The starting design is a nanobody that lies across two helices of its target, a DUF2622 domain-containing protein from an unclassified Cupriavidus. All structures and outcomes here are computed, not measured. Numbering runs sequentially along each chain and follows no antibody scheme.

Target: MQYLVRVTIHNGTGEEYAALHKQMEAISFHRYVRDGSTGKYSVLPDATYIGERAEDGGSIRDAVSRIAATCAPAKAAPEVFVTLSSGTWWSGLRQAA

Starting design: QVQLVESGGGSVQAGGSLRLSCAASGSSVKDMAMGWYRQAPGKQRELVAAILDNDLTFYADFVKGRFTISRDNAKNTVYLQMNSLKPEDTAVYYCKAVKFDDGDYGIILSYWGQGTQVTVSS

Here is the predicted structure of the unmutated complex.
Amino acid sequence: MQYLVRVTIHNGTGEEYAALHKQMEAISFHRYVRDGSTGKYSVLPDATYIGERAEDGGSIRDAVSRIAATCAPAKAAPEVFVTLSSGTWWSGLRQAA
Amino acid sequence: QVQLVESGGGSVQAGGSLRLSCAASGSSVKDMAMGWYRQAPGKQRELVAAILDNDLTFYADFVKGRFTISRDNAKNTVYLQMNSLKPEDTAVYYCKAVKFDDGDYGIILSYWGQGTQVTVSS
Repeated sequence: MQYLVRVTIHNGTGEEYAALHKQMEAISFHRYVRDGSTGKYSVLPDATYIGERAEDGGSIRDAVSRIAATCAPAKAAPEVFVTLSSGTWWSGLRQAA
Repeated sequence: QVQLVESGGGSVQAGGSLRLSCAASGSSVKDMAMGWYRQAPGKQRELVAAILDNDLTFYADFVKGRFTISRDNAKNTVYLQMNSLKPEDTAVYYCKAVKFDDGDYGIILSYWGQGTQVTVSS
């Protein structure tokens, strides 16, 4: 199943978000999308991630919440939103290197 | 430049055990988020287990408590202990490391090993 995940760390610093991006990548949640027609990658905005996982959405939410809290332990509980994706459309995204 | 070398794969009967090793060089495993992935013929590469900087661990649902990921900082090595192996666990297993770029912590770099074959017979 393809999931889209959006995270907000309250008053999050660049270092806290960088740690989040790193940890999400390590569990197959990518901050980029591939254009099926060109094969090129575009960077998702803010802390938005997309990934293929077999687990249910509640399990994904709980895992991401733990990761985000660990990245910013002195901050309020992170905001985590998880939804199934059946298709993606975008504009204005920065092209990944 | 990070290099990852997997070992410990092989053939085993169903119900058996294997321990995979991923030896890293070029960076310390304590500074990287590490993971094991697998790819069976005709399938996409899928996450098996991950161990993060703070030793927080994650497992795919199909693991069902059978596998354990661990890190040995002194040996600069990450392990996957695989117990109660099933024929459906047959795949090439890859180690992945994720770290910050040395010059720009906003850049995330990923490194892959060459893989080790695991074959589980009925």

The binder's CDR3 follows the first helix: Y105, F100, V98 and I108 cover the target from G14 to A26, and K96 forms a salt bridge with target E25. CDR2 spans both helices, setting L52, L56 and F58 against a largely hydrophobic patch around target I27, A63 and I67, while D53 pairs with target K22. From the framework, Y37 hydrogen-bonds to target A26 and S28, and L47 rests on target I27. Every change below is in the binder, and each mutant is built on, and compared with, the incumbent, the best design so far.

Let's talk about A33->E, L52->T and K99->H. Together they badly hurt predicted binding, and no reliable complex emerges. Threonine shortens the side chain lying against target Q23 and I67, while glutamate brings bulk and charge to an alanine site skimming the first helix. Either could be responsible; K99 only grazes the target.

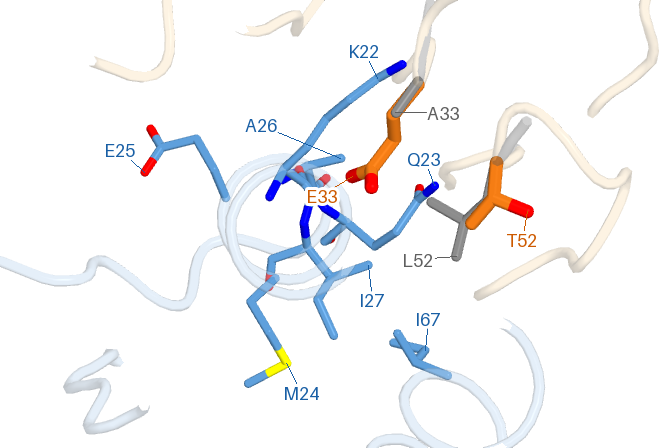
L52->T and A33->E, overlaid on the earlier pose near target K22, Q23, A26 and I67, with old side chains gray, new ones orange and target residues blue. Only one of the repeated predictions is pictured each time, with dashes for its possible hydrogen bonds; a bond that most other predictions lack is treated as absent in the text.

Here's what D102->E with S110->A does: it lowers predicted affinity. Position 102 makes no lasting contact either way, and 110 just brushes target E25 with or without its hydroxyl. Elsewhere, the binder's D31 loses its backbone hydrogen bond to target K22, and its N54 leaves target T70. The local contacts offer no clear explanation.

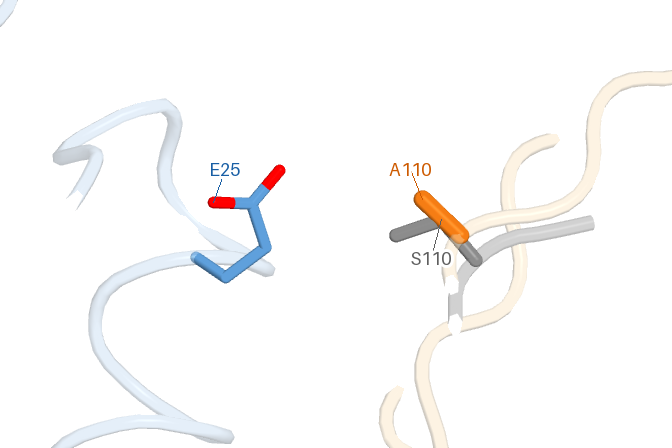
S110->A beside target E25.

With M32->E, L52->N and K96->D, the binder is predicted to hold the target far less firmly, and cannot be placed with confidence. Aspartate would face target E25 with a like charge, and asparagine puts a polar group against target I67. M32 has no regular contact, though charging it might disturb the nanobody itself.

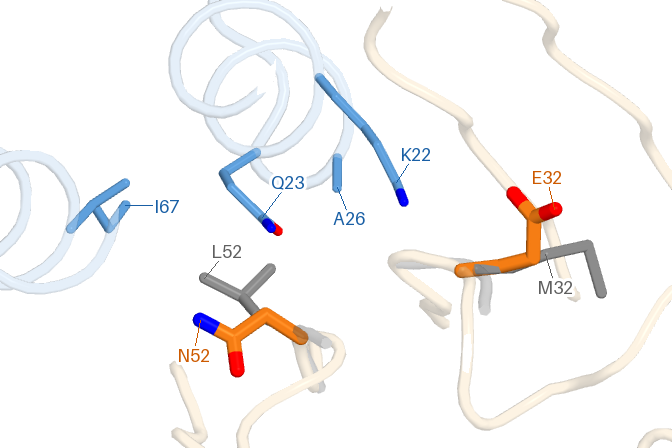
L52->N and M32->E, overlaid on the earlier pose near target K22, Q23, A26 and I67.

Basically, L52->N with L56->T pushes predicted binding sharply downward, again without a trustworthy pose. Both CDR2 leucines cover target I67, so making them smaller and polar plausibly strips the interface of its hydrophobic center.

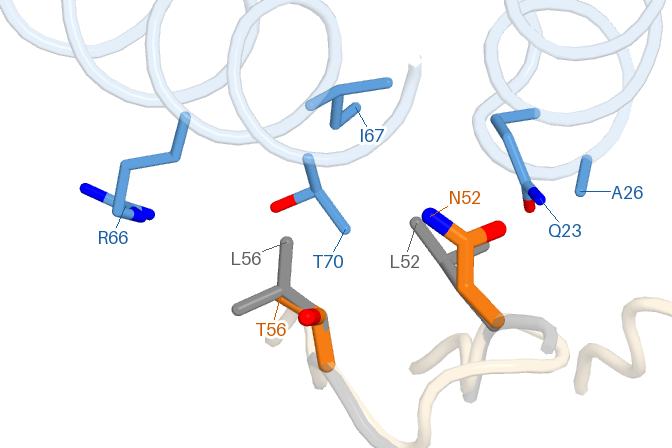
L52->N and L56->T, overlaid on the earlier pose near target Q23, R66 and I67.

Take K30->S with F58->L. The pair helps predicted binding and becomes the incumbent. Position 30 stays clear of the target. Leucine at 58 keeps the ring's contacts with target I27 and A63 and adds I67, while the binder's L52 now reaches target I27 and its Y37 bonds to the target S28 backbone. The smaller side chain may let the patch close more snugly, outweighing lost hydrogen bonds to target Q23 and E55, though it is not tested alone.

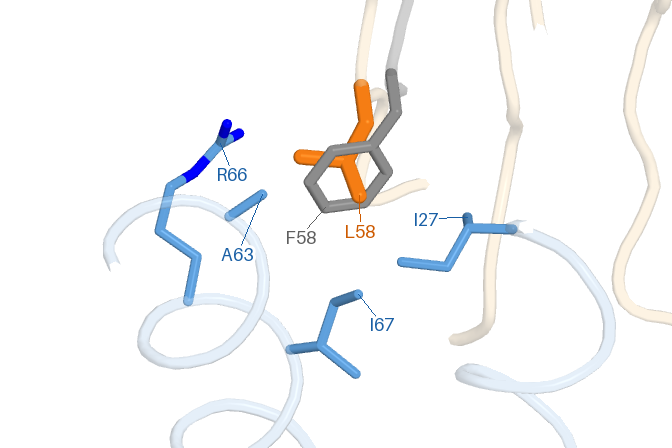
F58->L among target I27, A63, R66 and I67.

The effect of L56->F, T57->P and K99->R is to lower predicted affinity. Phenylalanine still lies against target R66 and I67, and arginine only grazes target K22, as lysine does. Proline gives up a faint contact with target R66 and may strain the CDR2 backbone, but the contacts single out no culprit.

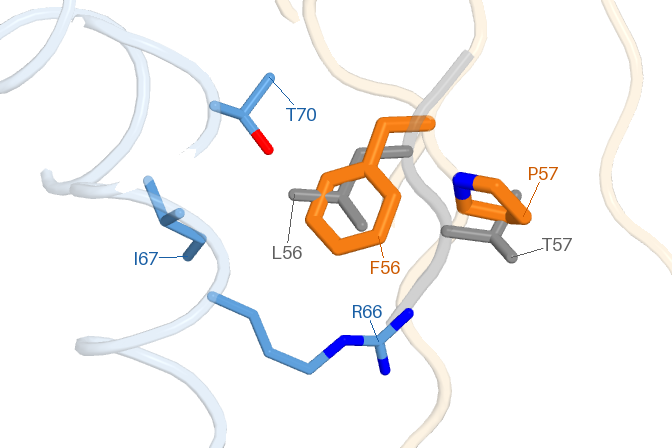
L56->F and T57->P near target R66, I67 and T70.

With K96->R, the modelled grip is about as firm, and lysine stays. Arginine keeps both the salt bridge to target E25 and the hydrogen bond to its backbone. It adds some packing there, while small gains and losses appear elsewhere. Either long cation seems to serve.

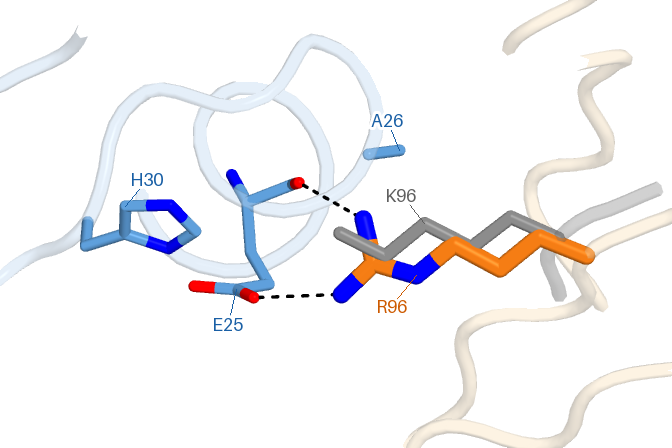
K96->R near target E25, A26 and H30.

D53->W with T57->W drives predicted binding far downward, leaving no credible complex. The binder's D53 fits against target Q23 and pairs with target K22. Tryptophan cancels that charge and probably crowds the helix, although the second indole, at the marginal position 57, could contribute.

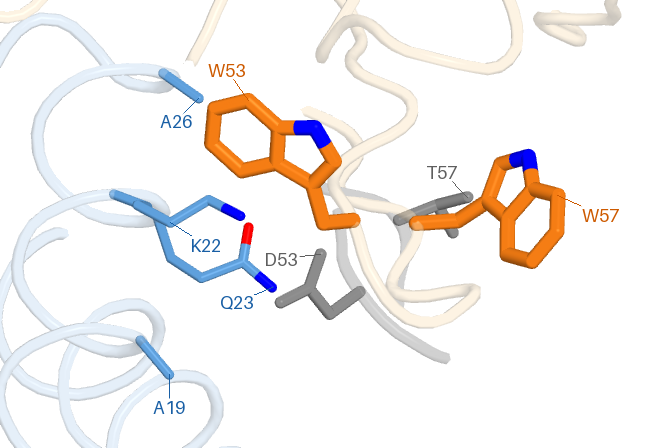
D53->W and T57->W, with target A19, K22, Q23 and A26.

Consider A33->D, L56->Y and Y105->T. They severely hurt predicted binding, and the pose becomes uncertain. Y105 only skims target A18 in this incumbent, so suspicion falls more on a charge at the close-lying position 33, or a large ring replacing leucine against target R66 and I67.

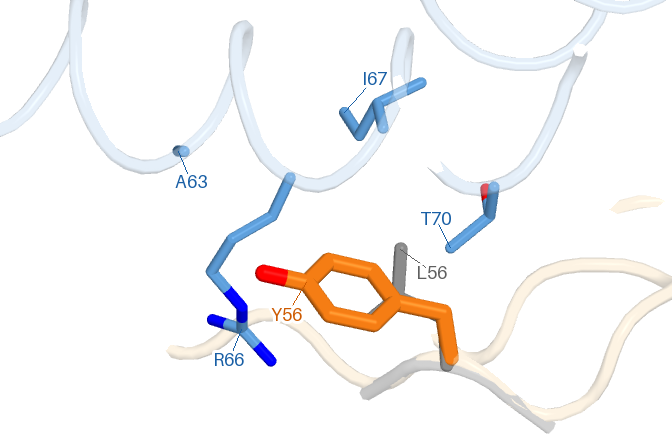
L56->Y, overlaid on the earlier pose near target A63, R66, I67 and T70.

Here's what D31->L with L56->T does: it greatly lowers predicted affinity. Position 31 remains marginal, but threonine at 56 loses target I67 and merely brushes R66 and T70. The binder's L52 also leaves target I27, and its D53 no longer nestles against target Q23. Despite new side-chain hydrogen bonds, CDR2 appears to loosen.

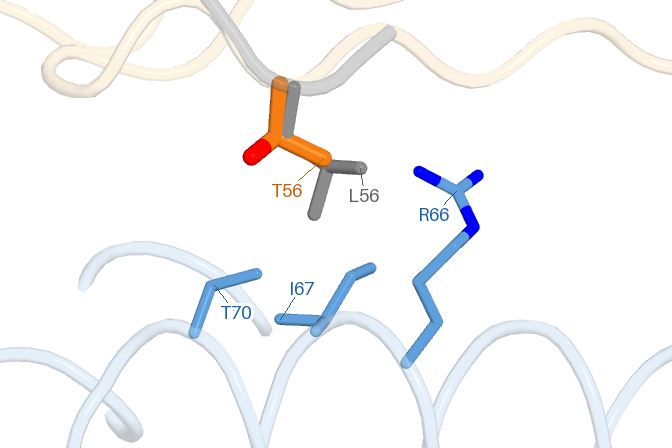
L56->T near target R66, I67 and T70.

With F100->N, the binder is predicted to hold the target more firmly, and this mutant takes over as incumbent. Asparagine still packs against target A18 and K22 and adds a hydrogen bond to the A18 backbone. The binder's D53 and D61 also recover hydrogen bonds to target Q23 and E55. A compact amide seems to suit this stretch of helix better than a ring with no hydrogen-bonding group.

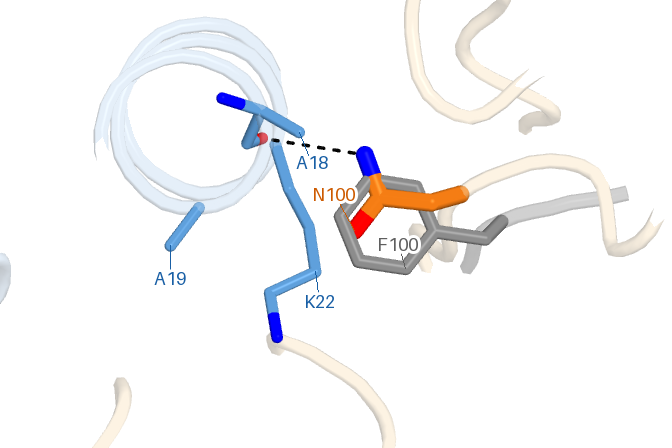
F100->N beside target A18, A19 and K22.

Basically, Y105->P, G106->Q and I108->V push predicted binding upward, and all are carried forward. Glutamine supplies a side chain where glycine has none, hydrogen-bonding to target H21 and the G14 backbone. Valine preserves the packing on target H21, K22 and E25, and proline remains peripheral. The glutamine is the likeliest contributor, but it is not isolated.

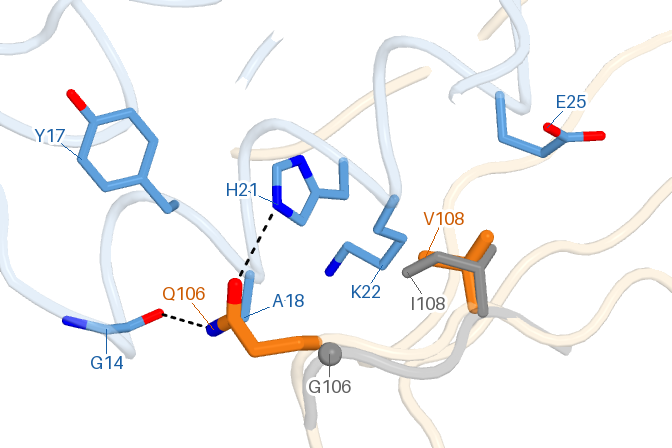
I108->V and G106->Q along target G14, A18, H21, K22 and E25.

Let's look at L52->F, L58->M and V108->E. They hurt predicted binding. Glutamate gains a salt bridge with target R31, but sits beside the like charge of target E25 and gives up packing on H21 and K22. Methionine loses target I67. Phenylalanine keeps the leucine's partners, yet may nudge the binder's D53, which loses its snug fit on target Q23.

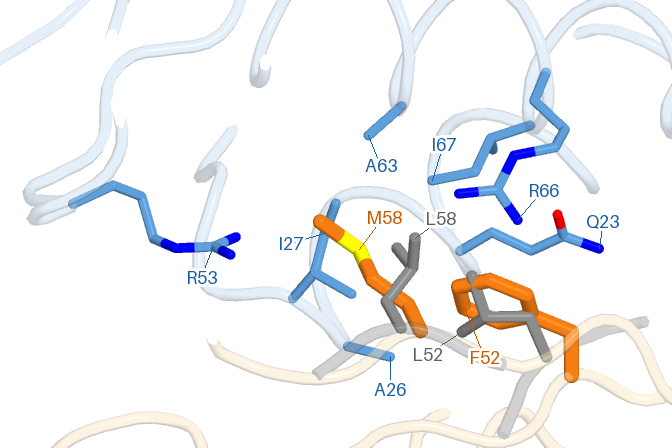
L52->F and L58->M among target Q23, I27, A63 and I67.

The result of N54->G with Y59->Q is essentially unchanged predicted affinity, so the incumbent stands. Glycine drops a glancing contact with target T70, and glutamine brushes target E55 just as tyrosine does. Neither side chain appears to bear much load.

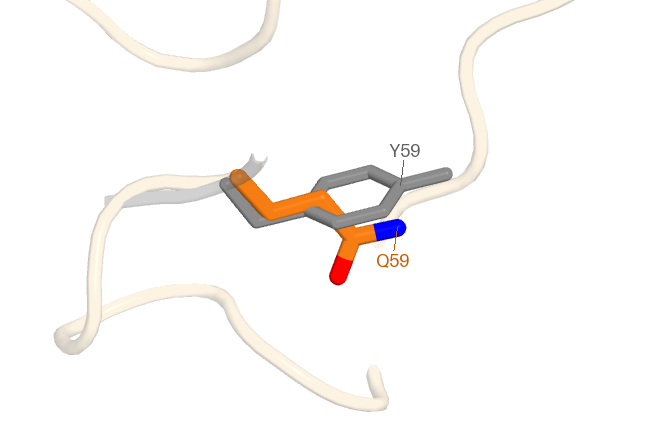
Y59->Q, with no target residue close enough to be drawn.

With L56->R, Y59->S and K96->D, the modelled hold is far weaker, and the binder docks differently. Arginine now pairs with target D62, close to the like-charged target R61; serine bonds through the backbone to target R53; and aspartate pairs with target R66. These contacts belong to another pose, and apparently cannot replace the original leucine packing and the bridge to target E25.

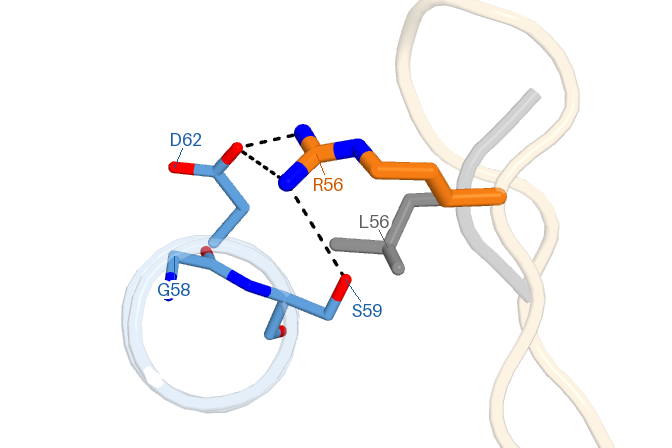
L56->R near target G58, S59 and D62, with the old binder overlaid on the new pose.

L56->V with P105->N moves predicted binding essentially nowhere, and neither is kept. Valine only brushes target R66 and T70, but the binder's T57 gains a backbone hydrogen bond to target R66, and asparagine packs on target A18, perhaps compensating. Valine is about threonine's size, which hints that polarity matters at 56, although the accompanying changes differ.

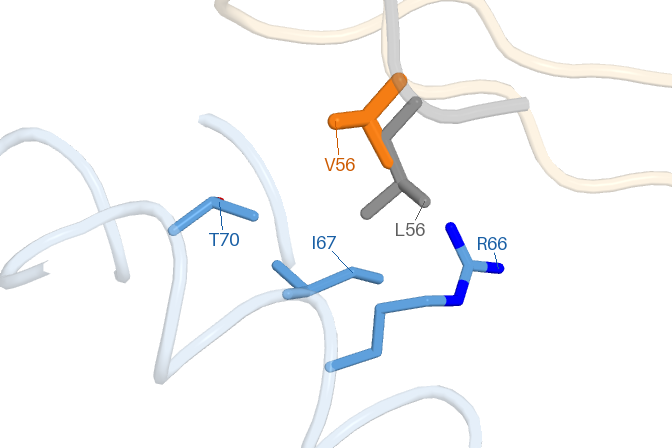
L56->V near target R66, I67 and T70.

Now take N54->D with Q106->E. They make little difference to predicted binding, and the incumbent stays. Position 54 remains at the rim. Glutamate keeps the hydrogen bond to target H21 and trades the one to the target G14 backbone for a salt bridge with target R31, seemingly an even exchange.

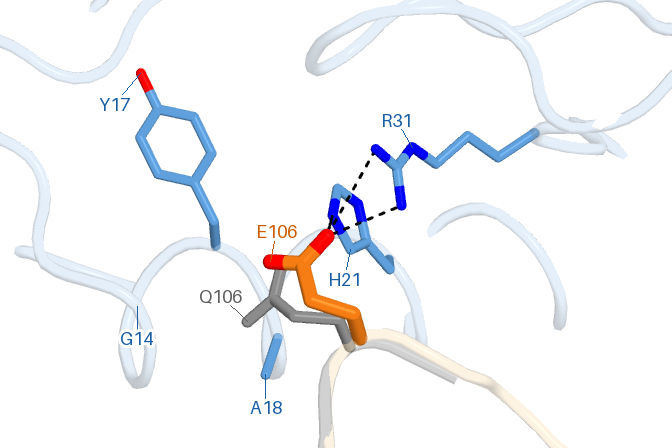
Q106->E near target G14, H21 and R31.

Here's what L52->Y does: it lowers predicted affinity. Tyrosine gains a hydrogen bond to the target Q23 backbone but loses target I27, and the binder's D53 loses both its packing and its hydrogen bonds to target Q23. As with phenylalanine, a ring here seems to displace its neighbor.

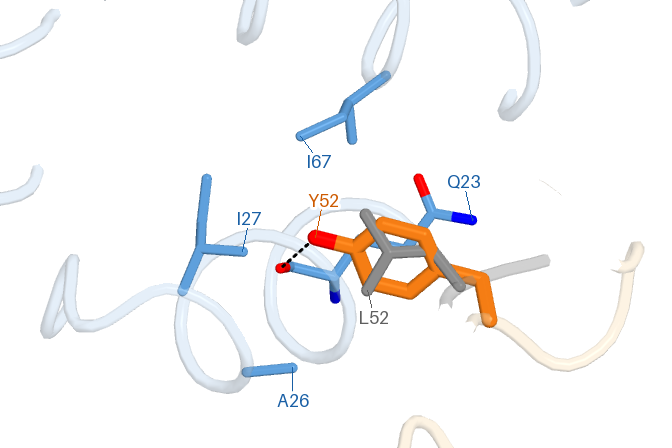
L52->Y among target Q23, A26, I27 and I67.

The best design overall therefore carries K30->S, F58->L, F100->N, Y105->P, G106->Q and I108->V. It is predicted to bind far better than the start, with a confidently modelled interface.

Final design: QVQLVESGGGSVQAGGSLRLSCAASGSSVSDMAMGWYRQAPGKQRELVAAILDNDLTLYADFVKGRFTISRDNAKNTVYLQMNSLKPEDTAVYYCKAVKNDDGDPQIVLSYWGQGTQVTVSS

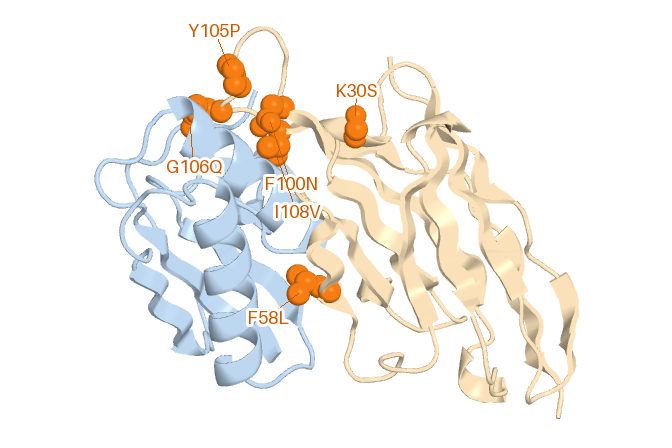
The final complex, with the target pale blue, the binder pale orange and side chains that differ from the start as orange spheres.

Against this target, the predictions favor medium-sized aliphatic side chains over the patch around I27, A63 and I67: leucines at binder positions 52, 56 and 58, flanked by the framework's L47 and Y37. Along the first helix they favor complementary charges, with binder D53 facing target K22 and lysine or arginine at 96 facing target E25. Compact hydrophobes at binder 98 and 108 cover that helix, while asparagine at 100 and glutamine or glutamate at 106 supply hydrogen bonds around target A18 and H21. Binder positions 54, 59 and 105 look more forgiving.

The predictions disfavor rings or polar residues at binder 52 and 56, acids at 33, 96 or 108, and a bulky replacement for D53. Apart from tyrosine at 52, these warnings come from combined changes, so each is an inference. New hydrogen bonds or salt bridges seem to earn little when they cost the CDR2 packing between the two helices.